Q: How does a binder grip a surface with so few side chains to hold? This site on O-acetyl-ADP-ribose deacetylase is a glycine-rich loop next to helices bearing polar and greasy groups.

A: In general, such a loop offers backbone hydrogen bonds and a surface to lie against, while the helices call for complementary side chains. The structures and binding outcomes here are all computed, and none has been tested experimentally.

Q: The target's sequence is: MLARIGESRIELLVGDITRQAADAIVNAANSQLAGGGGVDGAIHHAAGPALMQETARRYPEGCPTGQAVATTAGRLAARYVFHAVGPVWKGGRQGEPDLLANAYRRCLELAIEHDCASIAMPAISTGVYGYPIDLAAQTALGTTREFLIARGRPSIVRFVLFSEGAYGAFARTIEAMFYPSQ

The starting 68-residue minibinder is: RLRLRFPSEEIAEALRAALGLSDDAELQEALASGAEILDYDPENNIAYGEIELDDGSYFYFRARVEEV

Structure prediction before any mutation:
Amino acid sequence: MLARIGESRIELLVGDITRQAADAIVNAANSQLAGGGGVDGAIHHAAGPALMQETARRYPEGCPTGQAVATTAGRLAARYVFHAVGPVWKGGRQGEPDLLANAYRRCLELAIEHDCASIAMPAISTGVYGYPIDLAAQTALGTTREFLIARGRPSIVRFVLFSEGAYGAFARTIEAMFYPSQ
Amino acid sequence: RLRLRFPSEEIAEALRAALGLSDDAELQEALASGAEILDYDPENNIAYGEIELDDGSYFYFRARVEEV
Repeated sequence: MLARIGESRIELLVGDITRQAADAIVNAANSQLAGGGGVDGAIHHAAGPALMQETARRYPEGCPTGQAVATTAGRLAARYVFHAVGPVWKGGRQGEPDLLANAYRRCLELAIEHDCASIAMPAISTGVYGYPIDLAAQTALGTTREFLIARGRPSIVRFVLFSEGAYGAFARTIEAMFYPSQ
Repeated sequence: RLRLRFPSEEIAEALRAALGLSDDAELQEALASGAEILDYDPENNIAYGEIELDDGSYFYFRARVEEV
């Protein structure tokens, strides 16, 4: 699925983010940058051990929730990995939407800072962190749309979703944003 | 006897949950038999490793190596 915003586009696909070729690939990390399952485990497994050695060396204090930090990409087909830390879902009244929005915004800012034309991103916080997928899709796509309108870059923002259910949530949200009911 | 100490209890709890385990002794046995140590930093005594989960995915980690 594809949506255009000026000279940029948002792409959706079901797939393995570790197999994407992009200038940057976003990891769904914890604040310790110290390990996990899901996307985090898949990225480190595919990238090789040098990736976590780099996060430990460069970011010994970790990364705050709502933020992101850049590393090299190890064996991934990318120039960078952006390690983004989304919130643990606690019901939505502890600032979780703003923290998730800021994690995505930081990734898009890093893409500009590192001259990345393309970025591949997962559905941050929707694994063991428990963020409801429809609400996460609204925040991720709303943040991306606002960013692309304001900045005109990066050229390609690809959401790589691990399941048909996650894809469906993102697709419905894009349809609502770009083809609103009259 | 060696033991792996994770940077936070949150990470250890996440790994126990992913493996279906309830306590640290079970976790250390699972790590001893199932984890692959991919690199080791002797200056800081840190192991970098992974363990394959039942669904074929991986839990990747760093942990301090301790003698018990």

Each step is compared with the parent, the best design so far. What is the expected outcome of E50P?

A: Binding is predicted to be much impaired. Glu50, on the binder's third strand, hydrogen-bonds to the target's His45. Proline still touches that histidine but loses the bond, and the binder's Arg62 loses its backbone bond to target Ala34. Lacking an amide hydrogen, proline may also disturb the sheet.

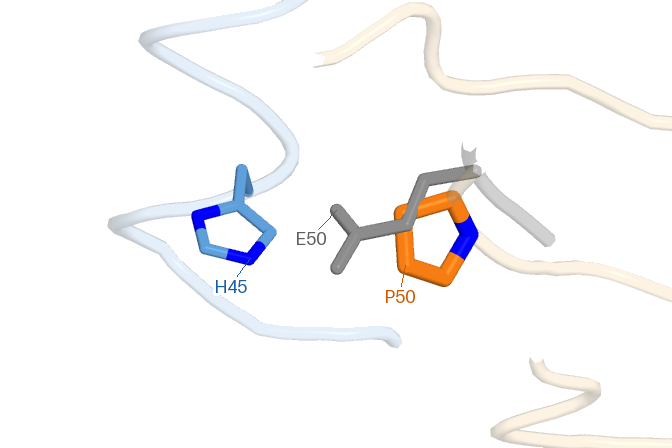
E50P beside target His45, with the old side chain gray, the new one orange and target residues blue. In every panel, a dashed line is a polar contact in that particular model; only those that persist from model to model count as bonds in the text.

Q: If R62Y were built, would it beat the parent?

A: Probably not; it is predicted to fall far short. Arg62, on the fourth strand, hydrogen-bonds to the backbone of target Gln32 and Ala34 and lies against Ala34, Met52 and Ala56. Tyrosine keeps only the packing on Ala34 and Met52, and binder residues 7, 11 and 60 each lose a contact. A rigid ring seems a poor substitute for a long, flexible hydrogen-bond donor.

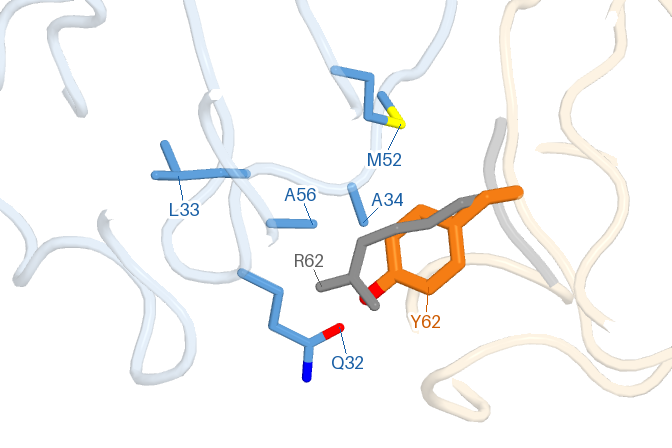
R62Y with target Gln32, Ala34, Met52 and Ala56.

Q: What is your verdict on E50L?

A: Unfavourable; predicted binding goes down. Leucine makes no lasting contact with the target. The binder's Pro7 picks up target Gln32, but its Ile11 and Leu38 lose Ala34 and Pro49. Leucine suits a strand, so the missing bond to His45 is a plausible cost shared with proline.

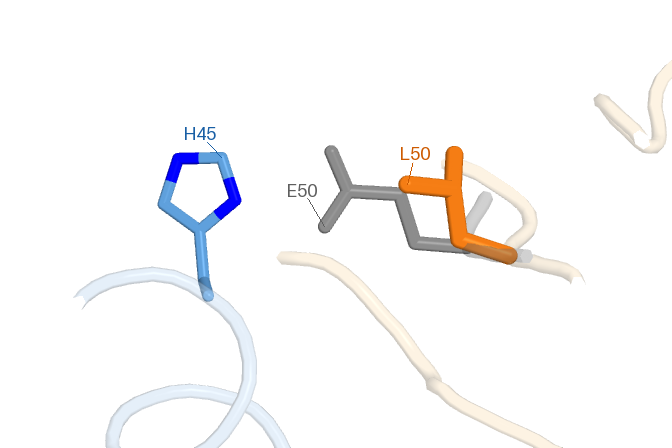
E50L near target His45.

Q: Would Y58F count as affinity-maturing?

A: No, predicted affinity stays about flat. Either ring on the fourth strand rests against target His45, suggesting that the hydroxyl adds little.

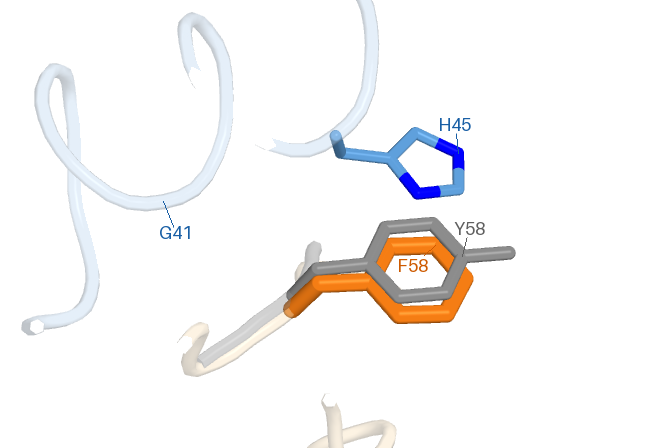
Y58F with target Gly41 and His45.

Q: What should we expect from E50L and R62V together?

A: Much weaker binding is expected. The variant has no reliably modelled placement on the target, so its contacts cannot be read. It removes the side chains that bond to target His45 and Gln32, but valine's own share of the damage is unknown.

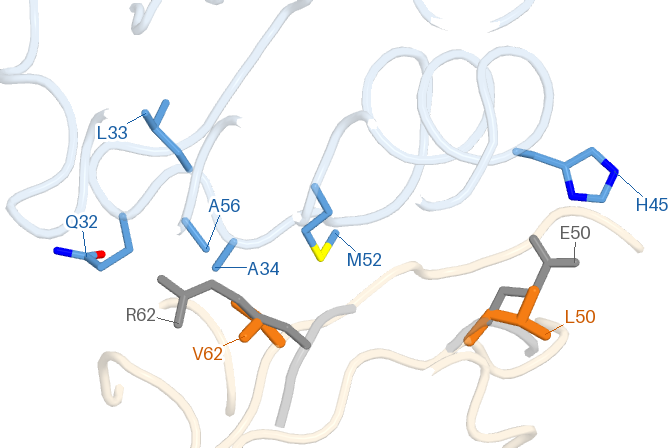
R62V and E50L with target Gln32, Ala34, His45 and Met52.

Q: Would E50T with F59D outdo the parent?

A: Probably not; it is expected to be far worse. Again, the bound arrangement is uncertain. In the parent, Phe59 on the fourth strand covers target Gly36 and Gly37. Aspartate replaces that ring with a small charged group, while threonine may be too short for His45. Either could contribute.

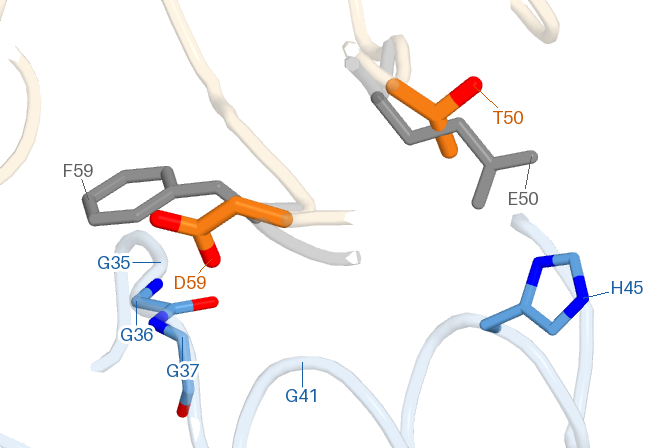
F59D and E50T, laid onto the parent's pose, with target Gly36, Gly37 and His45.

Q: How do you judge F59R?

A: Strongly unfavourable; predicted binding drops sharply. Arginine still lies on target Gly36 and Gly37, but binder Pro7 and Ile11 lose Ala34, and Tyr60 loses His45. Glycines leave the backbone exposed, and an aromatic face probably covers it better than a flexible, charged chain.

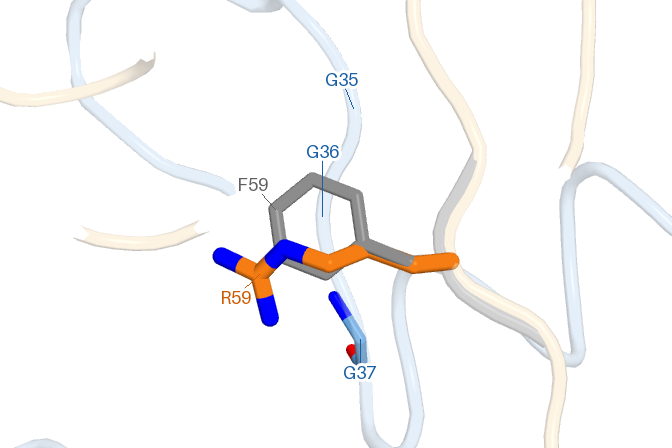
F59R against target Gly35, Gly36 and Gly37.

Q: Does D39A mature affinity?

A: Yes, in the prediction. Asp39, on the second strand, hydrogen-bonds to target Gln53; alanine gives that up and touches Pro49 instead. The bond may not repay the cost of drawing a carboxylate out of water, whereas a methyl suits proline's nonpolar ring. D39A joins the parent.

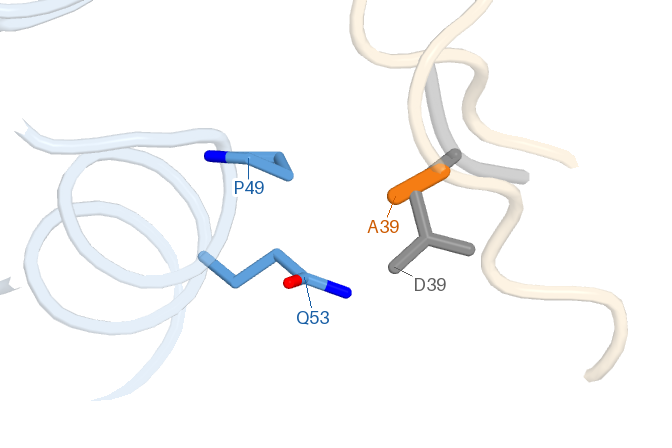
D39A with target Pro49 and Gln53.

Q: What is the forecast for P7S plus F59S?

A: Modelled binding is much impaired. Binder loop residue 7 trades packing on target Ala34 for a hydrogen bond to Gln32. Binder Ser8 also bonds to Gln32, and Arg62 to the backbone of Leu33. Yet Ser59 only grazes the glycines. Losing the ring may outweigh the new bonds, though freeing the loop from proline could matter too.

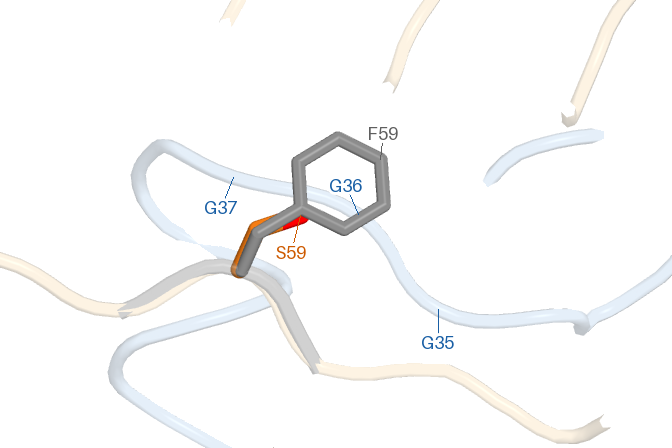
F59S beside target Gly35, Gly36 and Gly37.

Q: Would a variant with A14S and F59W be expected to beat the parent?

A: Most likely, yes; predicted binding improves. Residue 14, in the binder's first helix, has no persistent target contact as alanine or serine. Trp59 covers target Gly36 and Gly37 as phenylalanine does. Binder Ser8 gains a bond to Gln32, while Arg62 stops packing on Ala34. The broader ring is a plausible explanation, but neither mutation is tested alone. Both are carried forward.

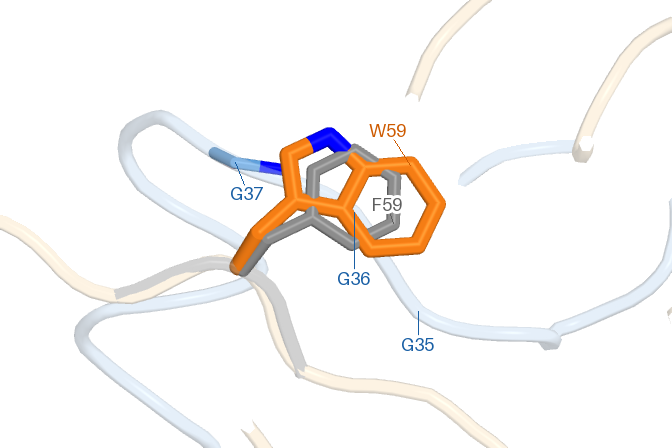
F59W over target Gly35, Gly36 and Gly37.

Q: And the verdict on S8L?

A: Unfavourable; binding is predicted to fall. This binder loop residue swaps its hydrogen bond to target Gln32 for simple packing, and Arg62 regains Ala34. A greasy side chain is probably a poorer partner for glutamine's amide.

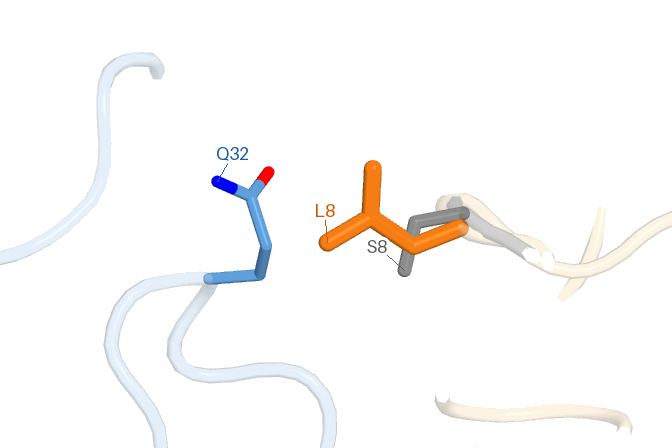
S8L next to target Gln32.

Q: Is Y60A an affinity-maturing change?

A: Yes, computed affinity rises. Tyr60, on the fourth strand, meets target His44, His45 and Met52. Alanine retains only His44, along with the backbone bond to Gly36. Binder Tyr48 gains Ala56 and Arg62 regains Ala34, although Ser8 loses its bond to Gln32. Removing bulk may let the sheet settle more comfortably. Y60A enters the parent.

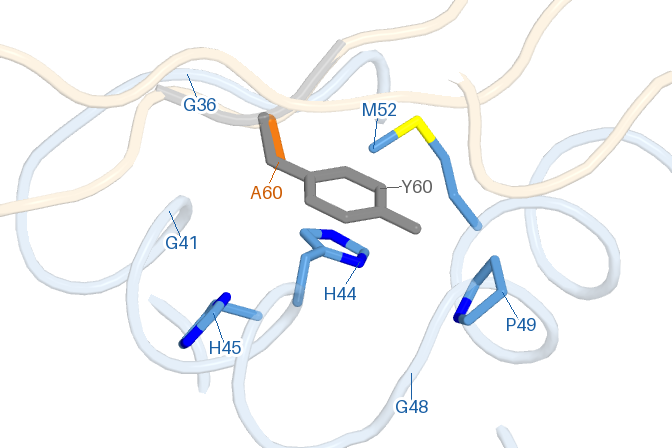
Y60A with target Gly36, His44, His45 and Met52.

Q: What outcome is expected for Y48R with F61L?

A: A large loss of binding is predicted. Tyr48, on the third strand, spans target Met52, Gln53 and Ala56, while arginine touches only Met52. Binder Ala39 loses Pro49, though Arg62 recovers its backbone bond to Ala34. Residue 61, on the fourth strand, just brushes Ala34 and Met52 either way. The lost tyrosine is the likelier cause, but this pair cannot prove it.

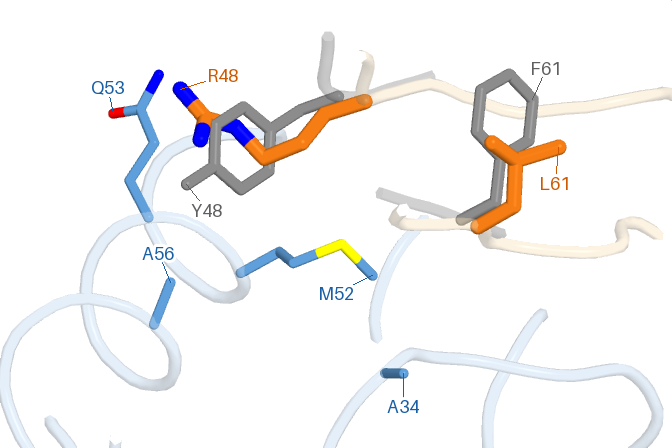
Y48R and F61L with target Ala34, Met52, Gln53 and Ala56.

Q: Would F61M beat the parent?

A: Probably not; they are predicted to be about even. Methionine skims target Ala34 and Met52 just as phenylalanine does. This tolerance fits the suspicion about Tyr48, without clearing leucine.

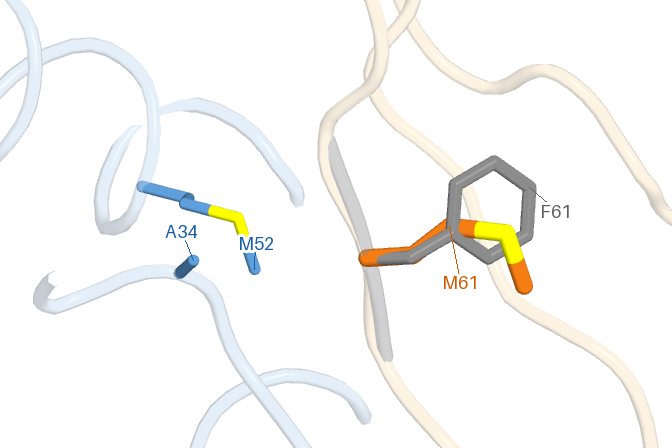
F61M near target Ala34 and Met52.

Q: What verdict does I11Y get?

A: Neutral; predicted binding is roughly level. Ile11, in the first helix, touches target Gln32. Tyrosine instead lies against Ala34 and Gly35 and hydrogen-bonds to their backbone. The contacts do not explain why this brings no gain, and the parent keeps isoleucine.

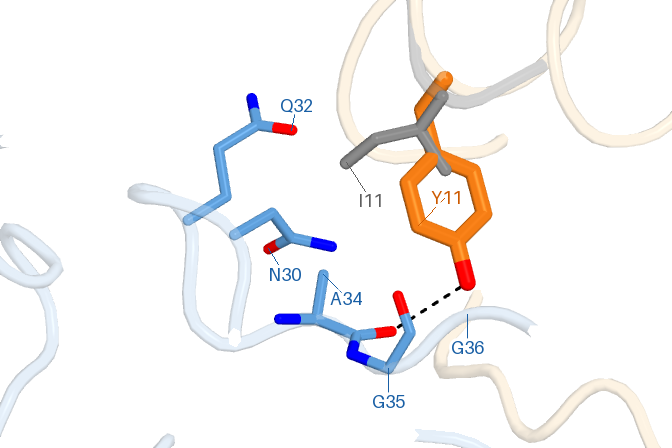
I11Y with target Gln32, Ala34 and Gly35.

Q: Which design is best overall?

A: The one carrying A14S, D39A, F59W and Y60A. It is predicted to bind far better than the start, with a confidently modelled interface.

Its sequence is: RLRLRFPSEEIAESLRAALGLSDDAELQEALASGAEILAYDPENNIAYGEIELDDGSYWAFRARVEEV

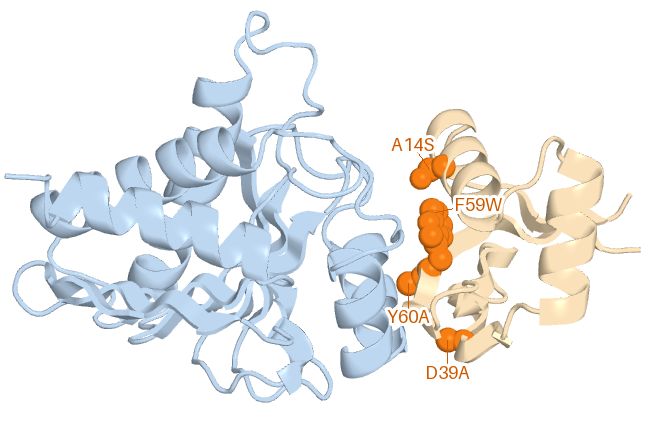
The final complex, with the target pale blue, the binder pale orange and side chains that differ from the start as orange spheres.

Q: What does this target want from a binder?

A: The predictions favor an aromatic face at binder position 59 over target Gly36 and Gly37, with tryptophan in the best design. They favor Glu50 bonding to His45, Arg62 reaching the backbone of Gln32, and probably Tyr48 across Met52, Gln53 and Ala56. Small side chains suit position 39, beside Pro49, and position 60, whose backbone bonds to Gly36. Either phenylalanine or tyrosine serves at 58, and positions 11 and 61 allow some variation.

They argue against proline or leucine at 50, tyrosine at 62, leucine at 8, and charged or small polar groups at 59. They also warn against choosing by contacts alone: an added hydrogen bond need not help, and a smaller side chain can fit better.